The target is a DUF4157 domain-containing protein from Pseudomonadota.

Target sequence: MDLLYQLQMLLPLAIKWAEEHSEKIQNEGTPLTAEEIKLAKQVGVTNPEKVKILEVAEIPMPENEELNEAAVQIGFLNESMTGLTLGHSIYICNGQNTTRLLSHELRHVYQYETFGSISEFLIEYLKQIVFVGYENSILEQDARNHEIFI

Starting minibinder: MASGLSSEEELREYQRVLERYVEEYLETGDERALTKATFILLFARIEGDEEKLERLIRYAREVIRRYRRR

Backbone model:
């Protein structure tokens, strides 16, 4: 299977992409405010002091075209997304840092903490979205169910 | 996703999902379905379960044969 070989080669690149962007956010992002720390604790984050947010015009997509295409095809990434969590690191698009979106992303931080690594979380999340779809993913439903509205 | 399933129940779930995506691809030509089907095989390979992978490949071929007899 030529496609299976291609995807097998892309998975380490996906993990590396996620880890590199997590580190970029840690270096360039801002820590949570006092109110945001309260929100993080409310949704279960145990180490809110590690969380950084980097606000961007748009969420960066992988520059590797094959990786980008595969991620979009399975529903892991899309070009209109407004938030993305990678470990303790969060991208949020400018003007979109609402309590609802941030609480959703912070619940993913909690999930990353539970799994212990970006690699372990990402593999499980990919399995869920492939097997049952984005909307039916237990991890995504968990984040949705912990959203906080003002 | 395989939480609480026996080995054979897990294989049947992989087969069910694999079949759905293969048939979708054959019916519609949607490359997204082909990519998702291939991810099912990739997960078996990542788990290191060569018997599961071989059974899934064989099953996918059977799905294709069944479809083409129509």
């Amino acid at each position: 299977m030529d496609l299976l070989y291609q995807l097998q080669m892309l998975l380490p690149l996906a993990i590396k992409w996620a880890e590199e962007h997590s580190e970029k956010i840690q270096n360039e992002g801002t820590p949570l405010t006092a109110e945001e720390i309260k929100l993080a604790k409310q949704v279960g984050v145990t180490n809110p002091e590690k969380v950084k947010i980097l606000e961007v015009a748009e969420i960066p997509m992988p520059e590797n075209e094959e990786l980008n295409e595969a991620a979009v095809q399975i529903g892991f990434l899309n070009e209109s997304m407004t938030g993305l969590t990678l470990g303790h690191s969060i991208y949020i698009c400018n003007g979109q840092n609402t309590t609802r979106l941030l609480s959703h992303e912070l619940r993913h931080v909690y999930q990353y903490e539970t799994f212990g690594s970006i690699s372990e979380f990402l593999i499980e999340y990919l399995k869920q979205i492939v097997f049952v779809g984005y909307e039916n993913s237990i991890l995504e439903q968990d984040a949705r169910n912990h959203e906080i509205f003002i | 996703m395989a939480s609480g399933l026996s080995s054979e129940e897990e294989l049947r779930e992989y087969q069910r999902v694999l079949e759905r995506y293969v048939e979708e691809y054959l019916e519609t030509g949607d490359e997204r379905a082909l990519t998702k089907a291939t991810f099912i095989l990739l997960f078996a390979r990542i788990e290191g379960d060569e018997e599961k992978l071989e059974r899934l490949i064989r099953y996918a071929r059977e799905v294709i044969r069944r479809y083409r007899r129509r």

Every structure and binding effect I describe is a computational prediction, not a measurement.

## Candidate 1: Y21H

Carrying Y21H, the binder is probably weaker than the starting design, our incumbent. Tyr21, in the binder's first helix, hydrogen-bonds to the backbone of target Val130 and also rests against that residue. Histidine keeps the hydrogen bond but loses the packing, so I infer that the larger ring contributes useful nonpolar contact. We keep tyrosine.

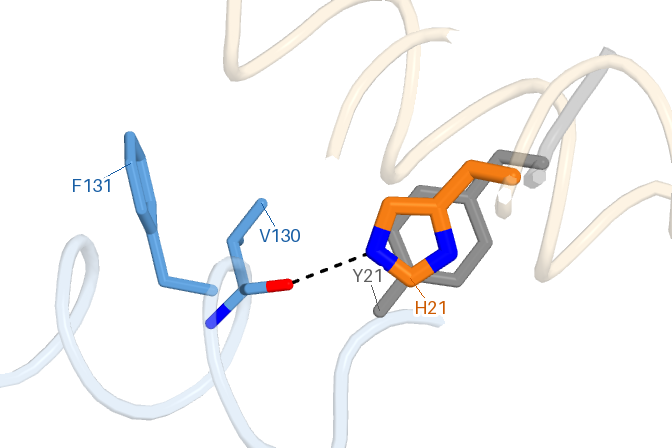
Y21H beside target Val130 and Phe131, with the old side chain in gray, the new one in orange and target residues in blue. These views use one predicted model apiece and draw its polar contacts as dashes; the text counts only contacts that most of the models share.

## Candidate 2: M1L

M1L on the target: a predicted wash. The binder's Met1, in the N-terminal loop, only grazes target Glu124 and Lys127, and leucine finds no lasting contact. Elsewhere, binder Ile57 picks up the target's own Met1. With the loop so loosely engaged, there seems little to lose, and the incumbent stays.

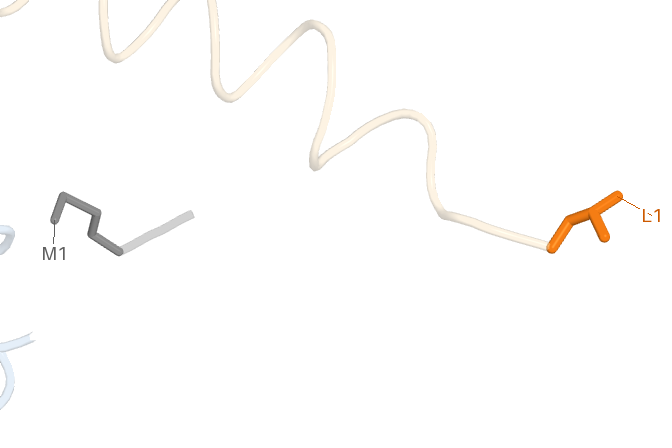
M1L, with the old binder laid onto the new pose and no target residue near enough to draw.

## Candidate 3: A2F

The A2F variant is predicted to gain affinity for the target. Binder Ala2 has no stable partner, whereas phenylalanine reaches target Lys127 and Phe131. An aromatic ring suits both the lysine's hydrocarbon stem and the neighboring ring.

Binder Met1 now engages too, making a backbone hydrogen bond to target Glu124 and settling against Gln128 and Val132. Binder Glu13 and Arg20 give up their contacts with target Phe131, but anchoring the loop apparently outweighs that. A2F goes forward in the new incumbent.

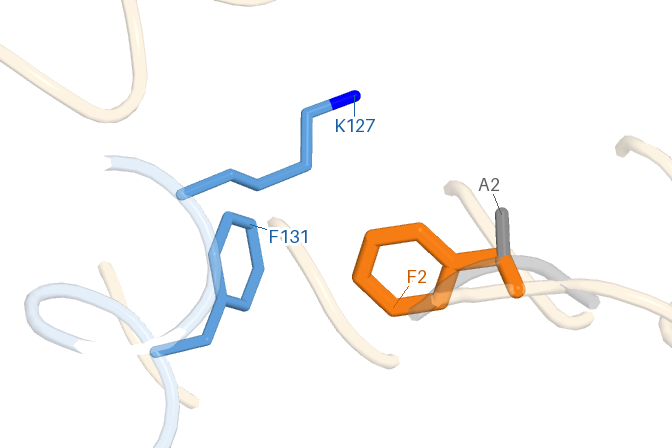
A2F with target Lys127 and Phe131.

## Candidate 4: M1H

The way I read the prediction, M1H is a loss for binding. In the incumbent, binder Met1 lies across target Lys127, Gln128, Phe131 and Val132. Histidine keeps the backbone hydrogen bond to Glu124 and adds a hydrogen bond and packing there, but leaves the patch that methionine covers. Binder Ile57 also loses target Met1. The new polar contact seems a poor trade for a flexible, nonpolar chain, so methionine stays.

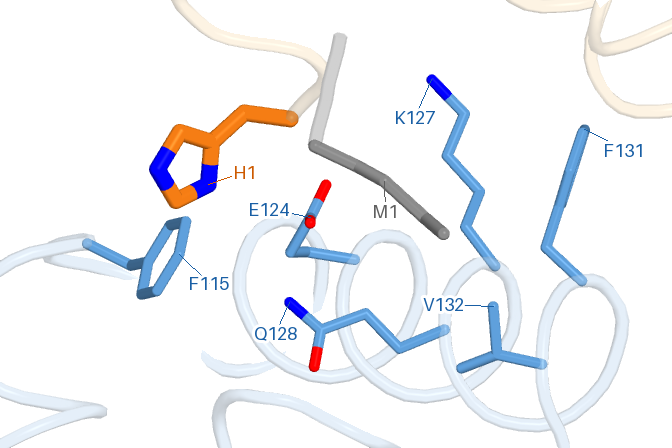
M1H among target Phe115, Glu124, Lys127, Gln128, Phe131 and Val132.

## Candidate 5: M1H/Y21M

Carrying M1H/Y21M, the binder is predicted to be far weaker than the incumbent. His1 now merely brushes target Glu124, Gln128 and Ile138. Binder Met21, lacking tyrosine's ring and hydroxyl, loses both the packing and the hydrogen bond at target Val130.

Binder Glu13 and Tyr14 gain contacts with target Phe131 and Lys127, respectively, without rescuing the design. The drop exceeds that for M1H alone, which again suggests that Tyr21 matters. Neither edit is kept.

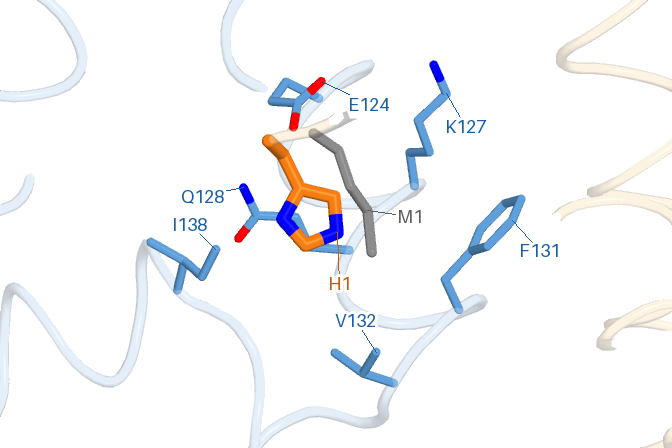
M1H with target Glu124, Lys127, Gln128, Phe131, Val132 and Ile138.

## Candidate 6: M1L/Y21H

M1L/Y21H on the target: a large predicted impairment. Leu1 retains the backbone hydrogen bond to target Glu124 and contact with Gln128 and Phe131, but misses Lys127 and Val132. Binder His21 again bonds to target Val130 without packing against it.

Binder Phe2 also slips off target Lys127, although Arg20 regains its bond to the target's Phe131 backbone. Thinning the packing at two places along one target stretch may explain the size of the loss, but I cannot divide it between the edits. The incumbent stands.

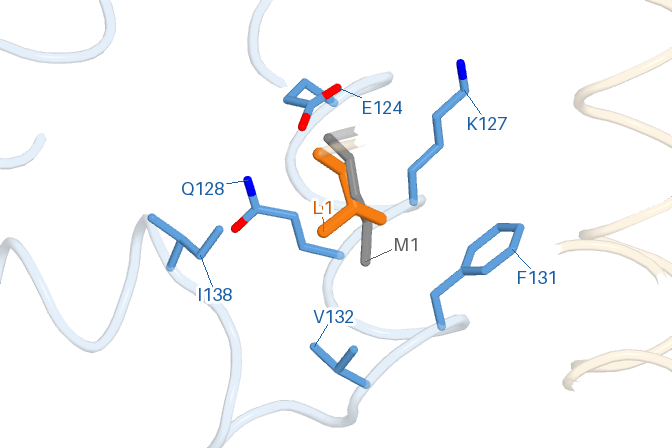
M1L with target Glu124, Lys127, Gln128, Phe131, Val132 and Ile138.

## Candidate 7: M1H/F39D

The M1H/F39D variant is expected to lose a great deal of affinity. No reliable bound arrangement emerges, so we have only the old contacts to reason from. Binder Phe39, in the second helix, sits among target Leu7, Ile74 and Val130. Aspartate would remove a large ring and bring a charge into nonpolar surroundings. That plausibly compounds the cost of M1H, and we discard the pair.

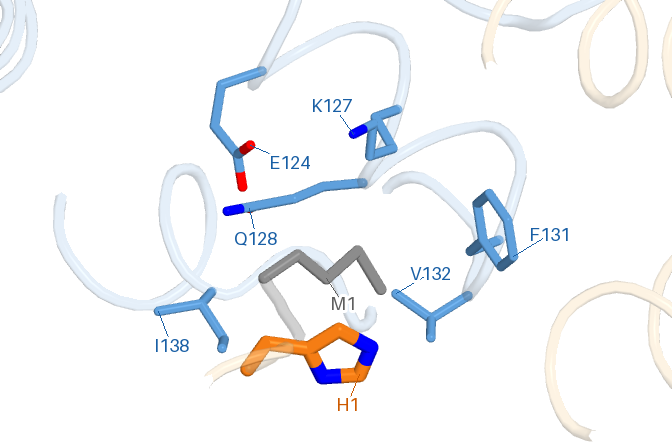
M1H, with the variant laid onto the earlier design's pose, near target Glu124, Lys127, Gln128 and Phe131.

## Candidate 8: E13R/Y14W

As I see it, E13R/Y14W is a predicted loss for binding. Both positions lie in the binder's first helix. Glu13 only skims target Phe131, and arginine does little more, skimming Val132 as well. Tryptophan leans on Phe131 just as tyrosine does.

Meanwhile, binder Met1 loses its packing against target Lys127, Phe131 and Val132. Perhaps the bulkier pair crowds the loop off a surface they share. We keep the incumbent.

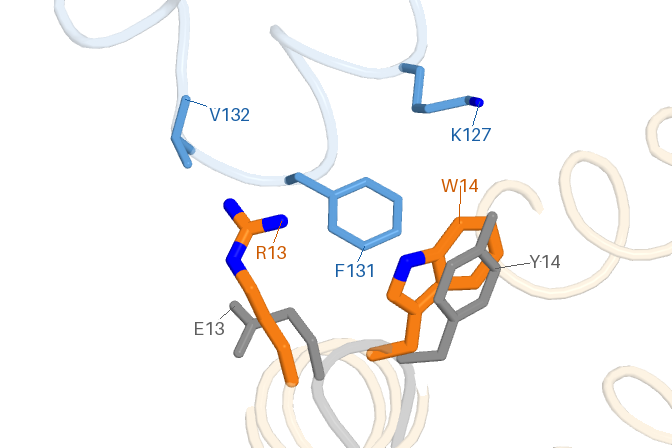
E13R/Y14W with target Lys127, Phe131 and Val132.

## Candidate 9: T38I/R45Q

Carrying T38I/R45Q, the binder is predicted to be stronger than the incumbent. In its second helix, Thr38 faces target Leu3, Leu4 and Leu7. Isoleucine contacts just Leu3 and Leu7, but presents pure hydrocarbon where threonine has a hydroxyl. Binder Gln45 gives up arginine's hydrogen bond and packing with target Gln8.

Elsewhere, binder Glu13 and Arg20 return to target Phe131, and binder Thr35 reaches target Ala70. Binder Phe2 leaves target Lys127, while binder Phe39 and Leu42 leave target Leu7. A better match to the leucine patch is a reasonable guess, but neither edit is tested alone. Both join A2F in the new incumbent.

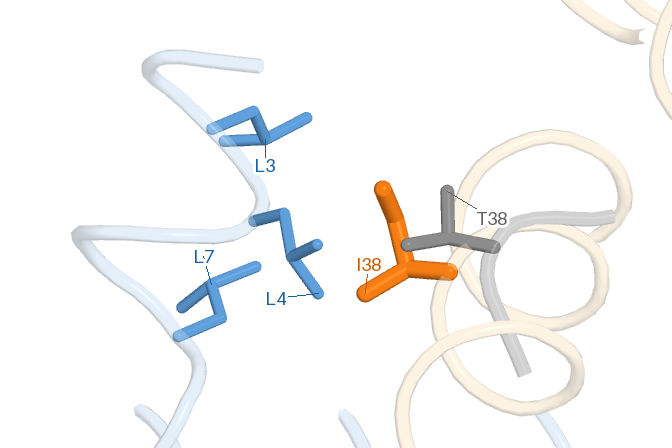
T38I with target Leu3, Leu4 and Leu7.

## Candidate 10: M1L

M1L, on this incumbent: a probable wash in the prediction. Leucine preserves the backbone hydrogen bond to target Glu124 and the packing against Gln128 and Phe131, while dropping Lys127 and Val132. Binder Glu13 and Arg20 also let go of target Phe131. A nonpolar chain of similar size seems sufficient here, but it offers no advantage, so Met1 remains.

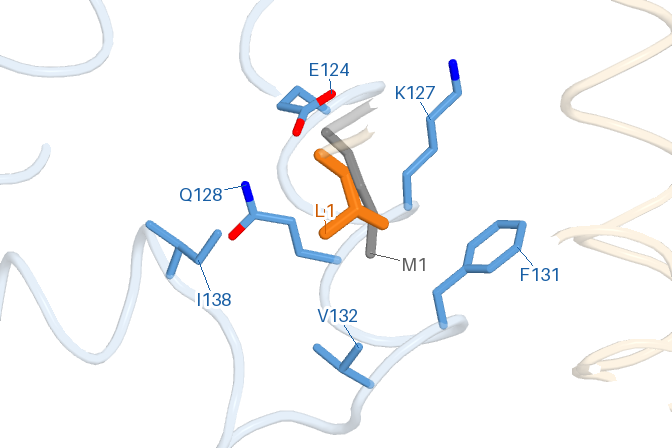
M1L beside target Glu124, Lys127, Gln128, Phe131, Val132 and Ile138.

## Candidate 11: L41M

The L41M variant is expected to keep roughly the incumbent's affinity. At this second-helix position, either side chain meets target Leu4, as we might expect from two medium-sized hydrophobic residues. Binder Ile38 gains contact with that same leucine, and binder Arg20 loses its hydrogen bond to target Phe131. We stay with Leu41.

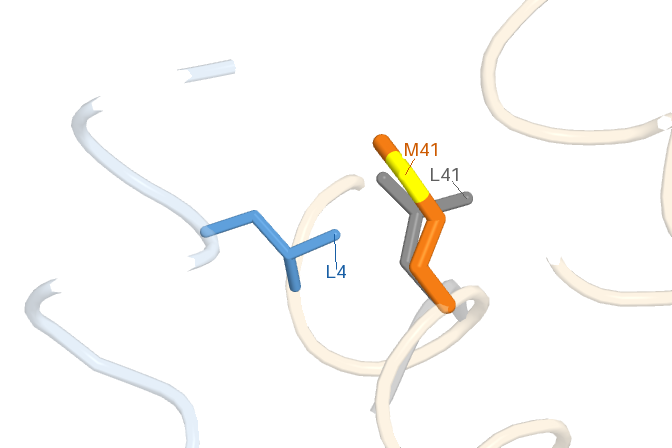
L41M with target Leu4.

## Candidate 12: L34K

The way I see it, L34K is a loss for modelled binding. Leu34, early in the binder's second helix, lies against target Leu3. Lysine maintains that contact, but brings a charged tip toward a greasy surface, which may be the cost.

Binder Phe39 also loses target Leu10 and Leu11, which it contacts in the incumbent. New contacts from binder Ile38 to target Leu4 and from binder Gln45 to target Gln8 do not appear to compensate. Leucine stays.

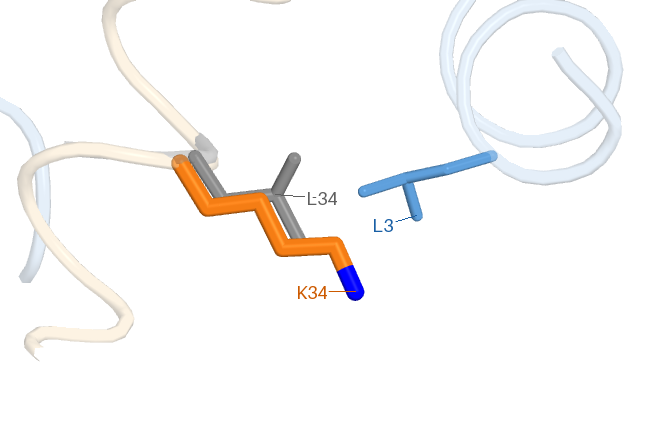
L34K with target Leu3.

## Candidate 13: E31N/K36S

Carrying E31N/K36S, the binder is computed to be much weaker than the incumbent. In the second helix, Glu31 sits near target Glu69, and asparagine removes that pairing of negative charges while only grazing target Gln73. Binder Lys36 rests against target Ile74, but the short serine hardly reaches Ile74 or Val130.

Binder Phe39 trades target Leu10 and Leu11 for Leu7, amid other shifts along the helix. Losing lysine's long stem could hurt, though the edit at position 31 may contribute too. Neither goes forward.

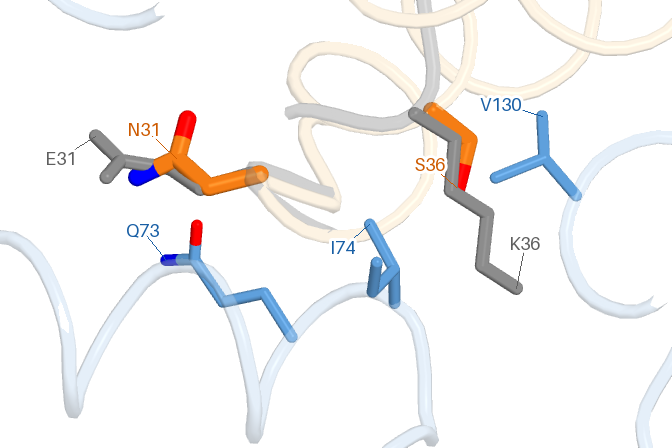
E31N/K36S with target Gln73, Ile74 and Val130.

## Candidate 14: F2Y

F2Y on the target: a severe predicted impairment. Binder Phe2 lies against target Phe131, yet tyrosine, only a hydroxyl larger, holds no stable contact. Binder Met1 also comes away from target Lys127, Gln128 and Phe131.

I suspect the hydroxyl is poorly accommodated and unseats the loop. Gains elsewhere, including a hydrogen bond from binder Tyr14 to target Lys127, seem insufficient. We retain phenylalanine.

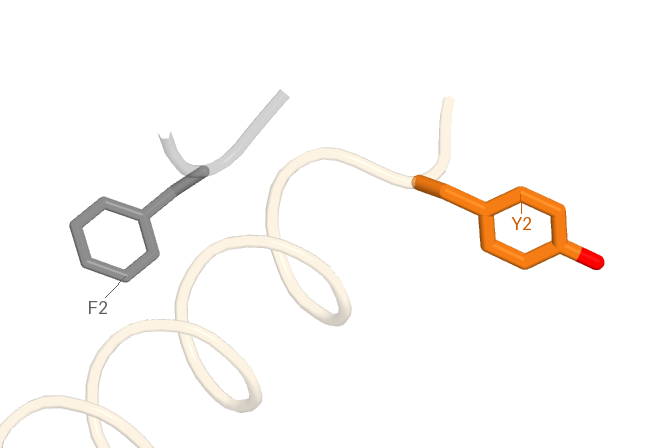
F2Y, with the old binder laid onto the new pose and no target residue close enough to show.

## Candidate 15: E31W/I40L

The E31W/I40L variant is predicted to lose affinity sharply. Trp31 removes the like charge near target Glu69, but makes only glancing contact with target Leu3 and Gln73. Further along the second helix, Leu40 meets target Val130 and Phe131, as isoleucine does.

Binder Thr35 loses packing against target Ala70 and Gln73, and binder Met1 leaves target Lys127, while contacts with target Leu4 and Leu7 are gained. These mixed changes do not clearly explain so large a drop. The incumbent holds.

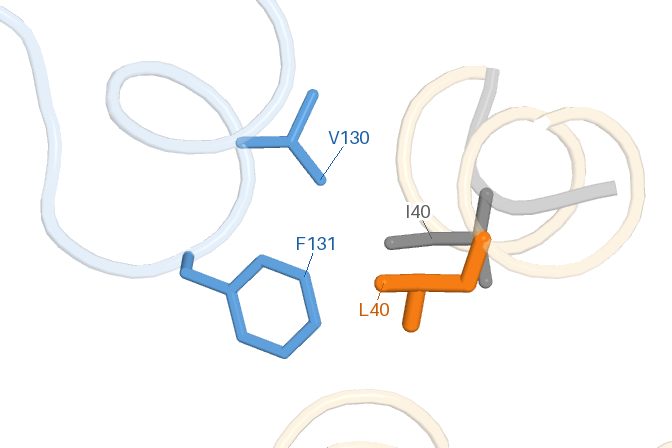
I40L with target Val130 and Phe131.

## Candidate 16: E31R/A33F

As I read the prediction, E31R/A33F is a loss for binding. Arginine could in principle pair with target Glu69, but it forms no salt bridge and only brushes Gln73. Position 33, also in the binder's second helix, has no lasting target contact as either alanine or phenylalanine.

Packing increases around target Leu4 and Leu7, but binder Glu13 and Arg20 lose target Phe131, and binder Thr35 loses target Ala70. The cost may therefore be indirect, and both edits are dropped.

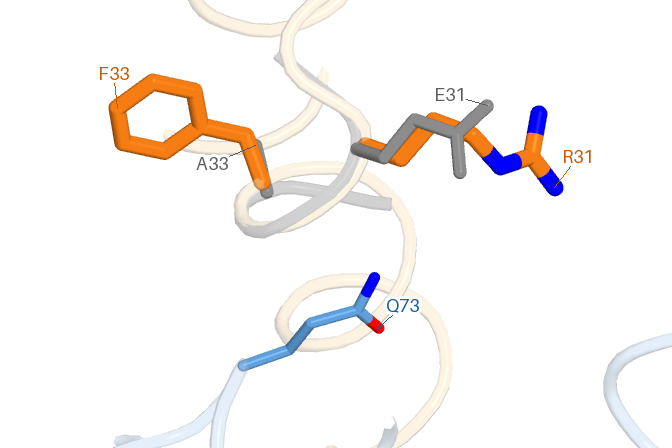
E31R/A33F with target Gln73.

## Candidate 17: M1A

Carrying M1A, the binder is expected to be far weaker than the incumbent. Alanine loses all of methionine's packing across target Lys127, Gln128, Phe131 and Val132, and even the backbone hydrogen bond to Glu124. This suggests that the side chain helps hold the loop's backbone in place. Binder Phe39 also loses target Leu10 and Leu11. We keep methionine.

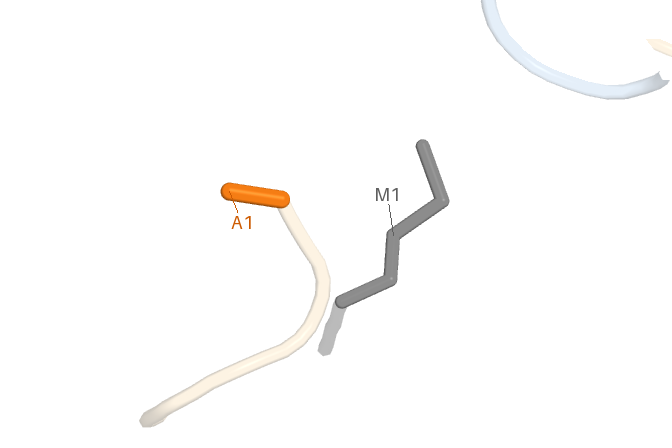
M1A, with the old binder laid onto the new pose and no target residue within drawing range.

## What the predictions favor

The best design overall carries A2F/T38I/R45Q. It is predicted to bind far better than the starting design, with a confidently modelled interface.

Final sequence: MFSGLSSEEELREYQRVLERYVEEYLETGDERALTKAIFILLFAQIEGDEEKLERLIRYAREVIRRYRRR

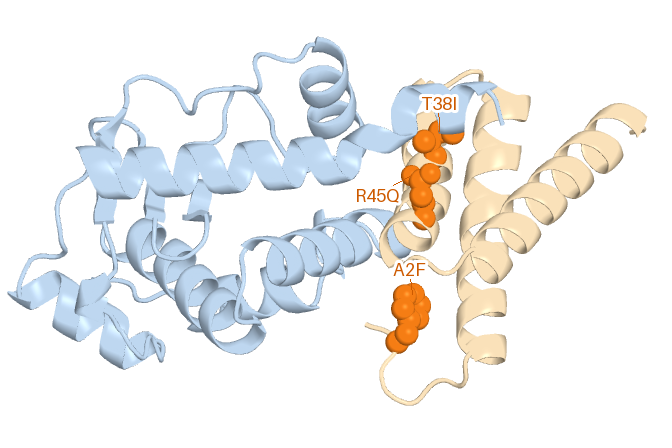
The whole final complex, with the target in pale blue, the binder in pale orange and the A2F/T38I/R45Q side chains as orange spheres.

The predictions favor a binder that covers two largely nonpolar regions. Around target Val130 and Phe131, they prefer phenylalanine at binder position 2, methionine or leucine at position 1, and tyrosine at 21, where it both packs and hydrogen-bonds. Binder Tyr14, Val17, Ile40 and Phe43 add further packing, and binder Glu47 forms a salt bridge with target Lys127, though none of these is tested alone.

Along the target's leucine-rich N-terminal helix and neighboring Ile74, the favored binder presents a hydrophobic face: Leu34, Ile38, Phe39, leucine or methionine at 41, Leu42 and Ile46. Ile38 is supported only in combination with Gln45. Beside this face, binder Thr35 hydrogen-bonds to target Gln73, and binder Lys36 lies against target Ile74.

The predictions argue against alanine or histidine at binder position 1, tyrosine at 2, histidine at 21 and lysine at 34. Paired edits also caution against a charge at 39, a short side chain at 36 and extra bulk at 13 and 14, and no candidate that removes the negative charge at 31 comes out ahead. Overall, they favor preserving well-fitted nonpolar packing, even where giving it up would buy another hydrogen bond.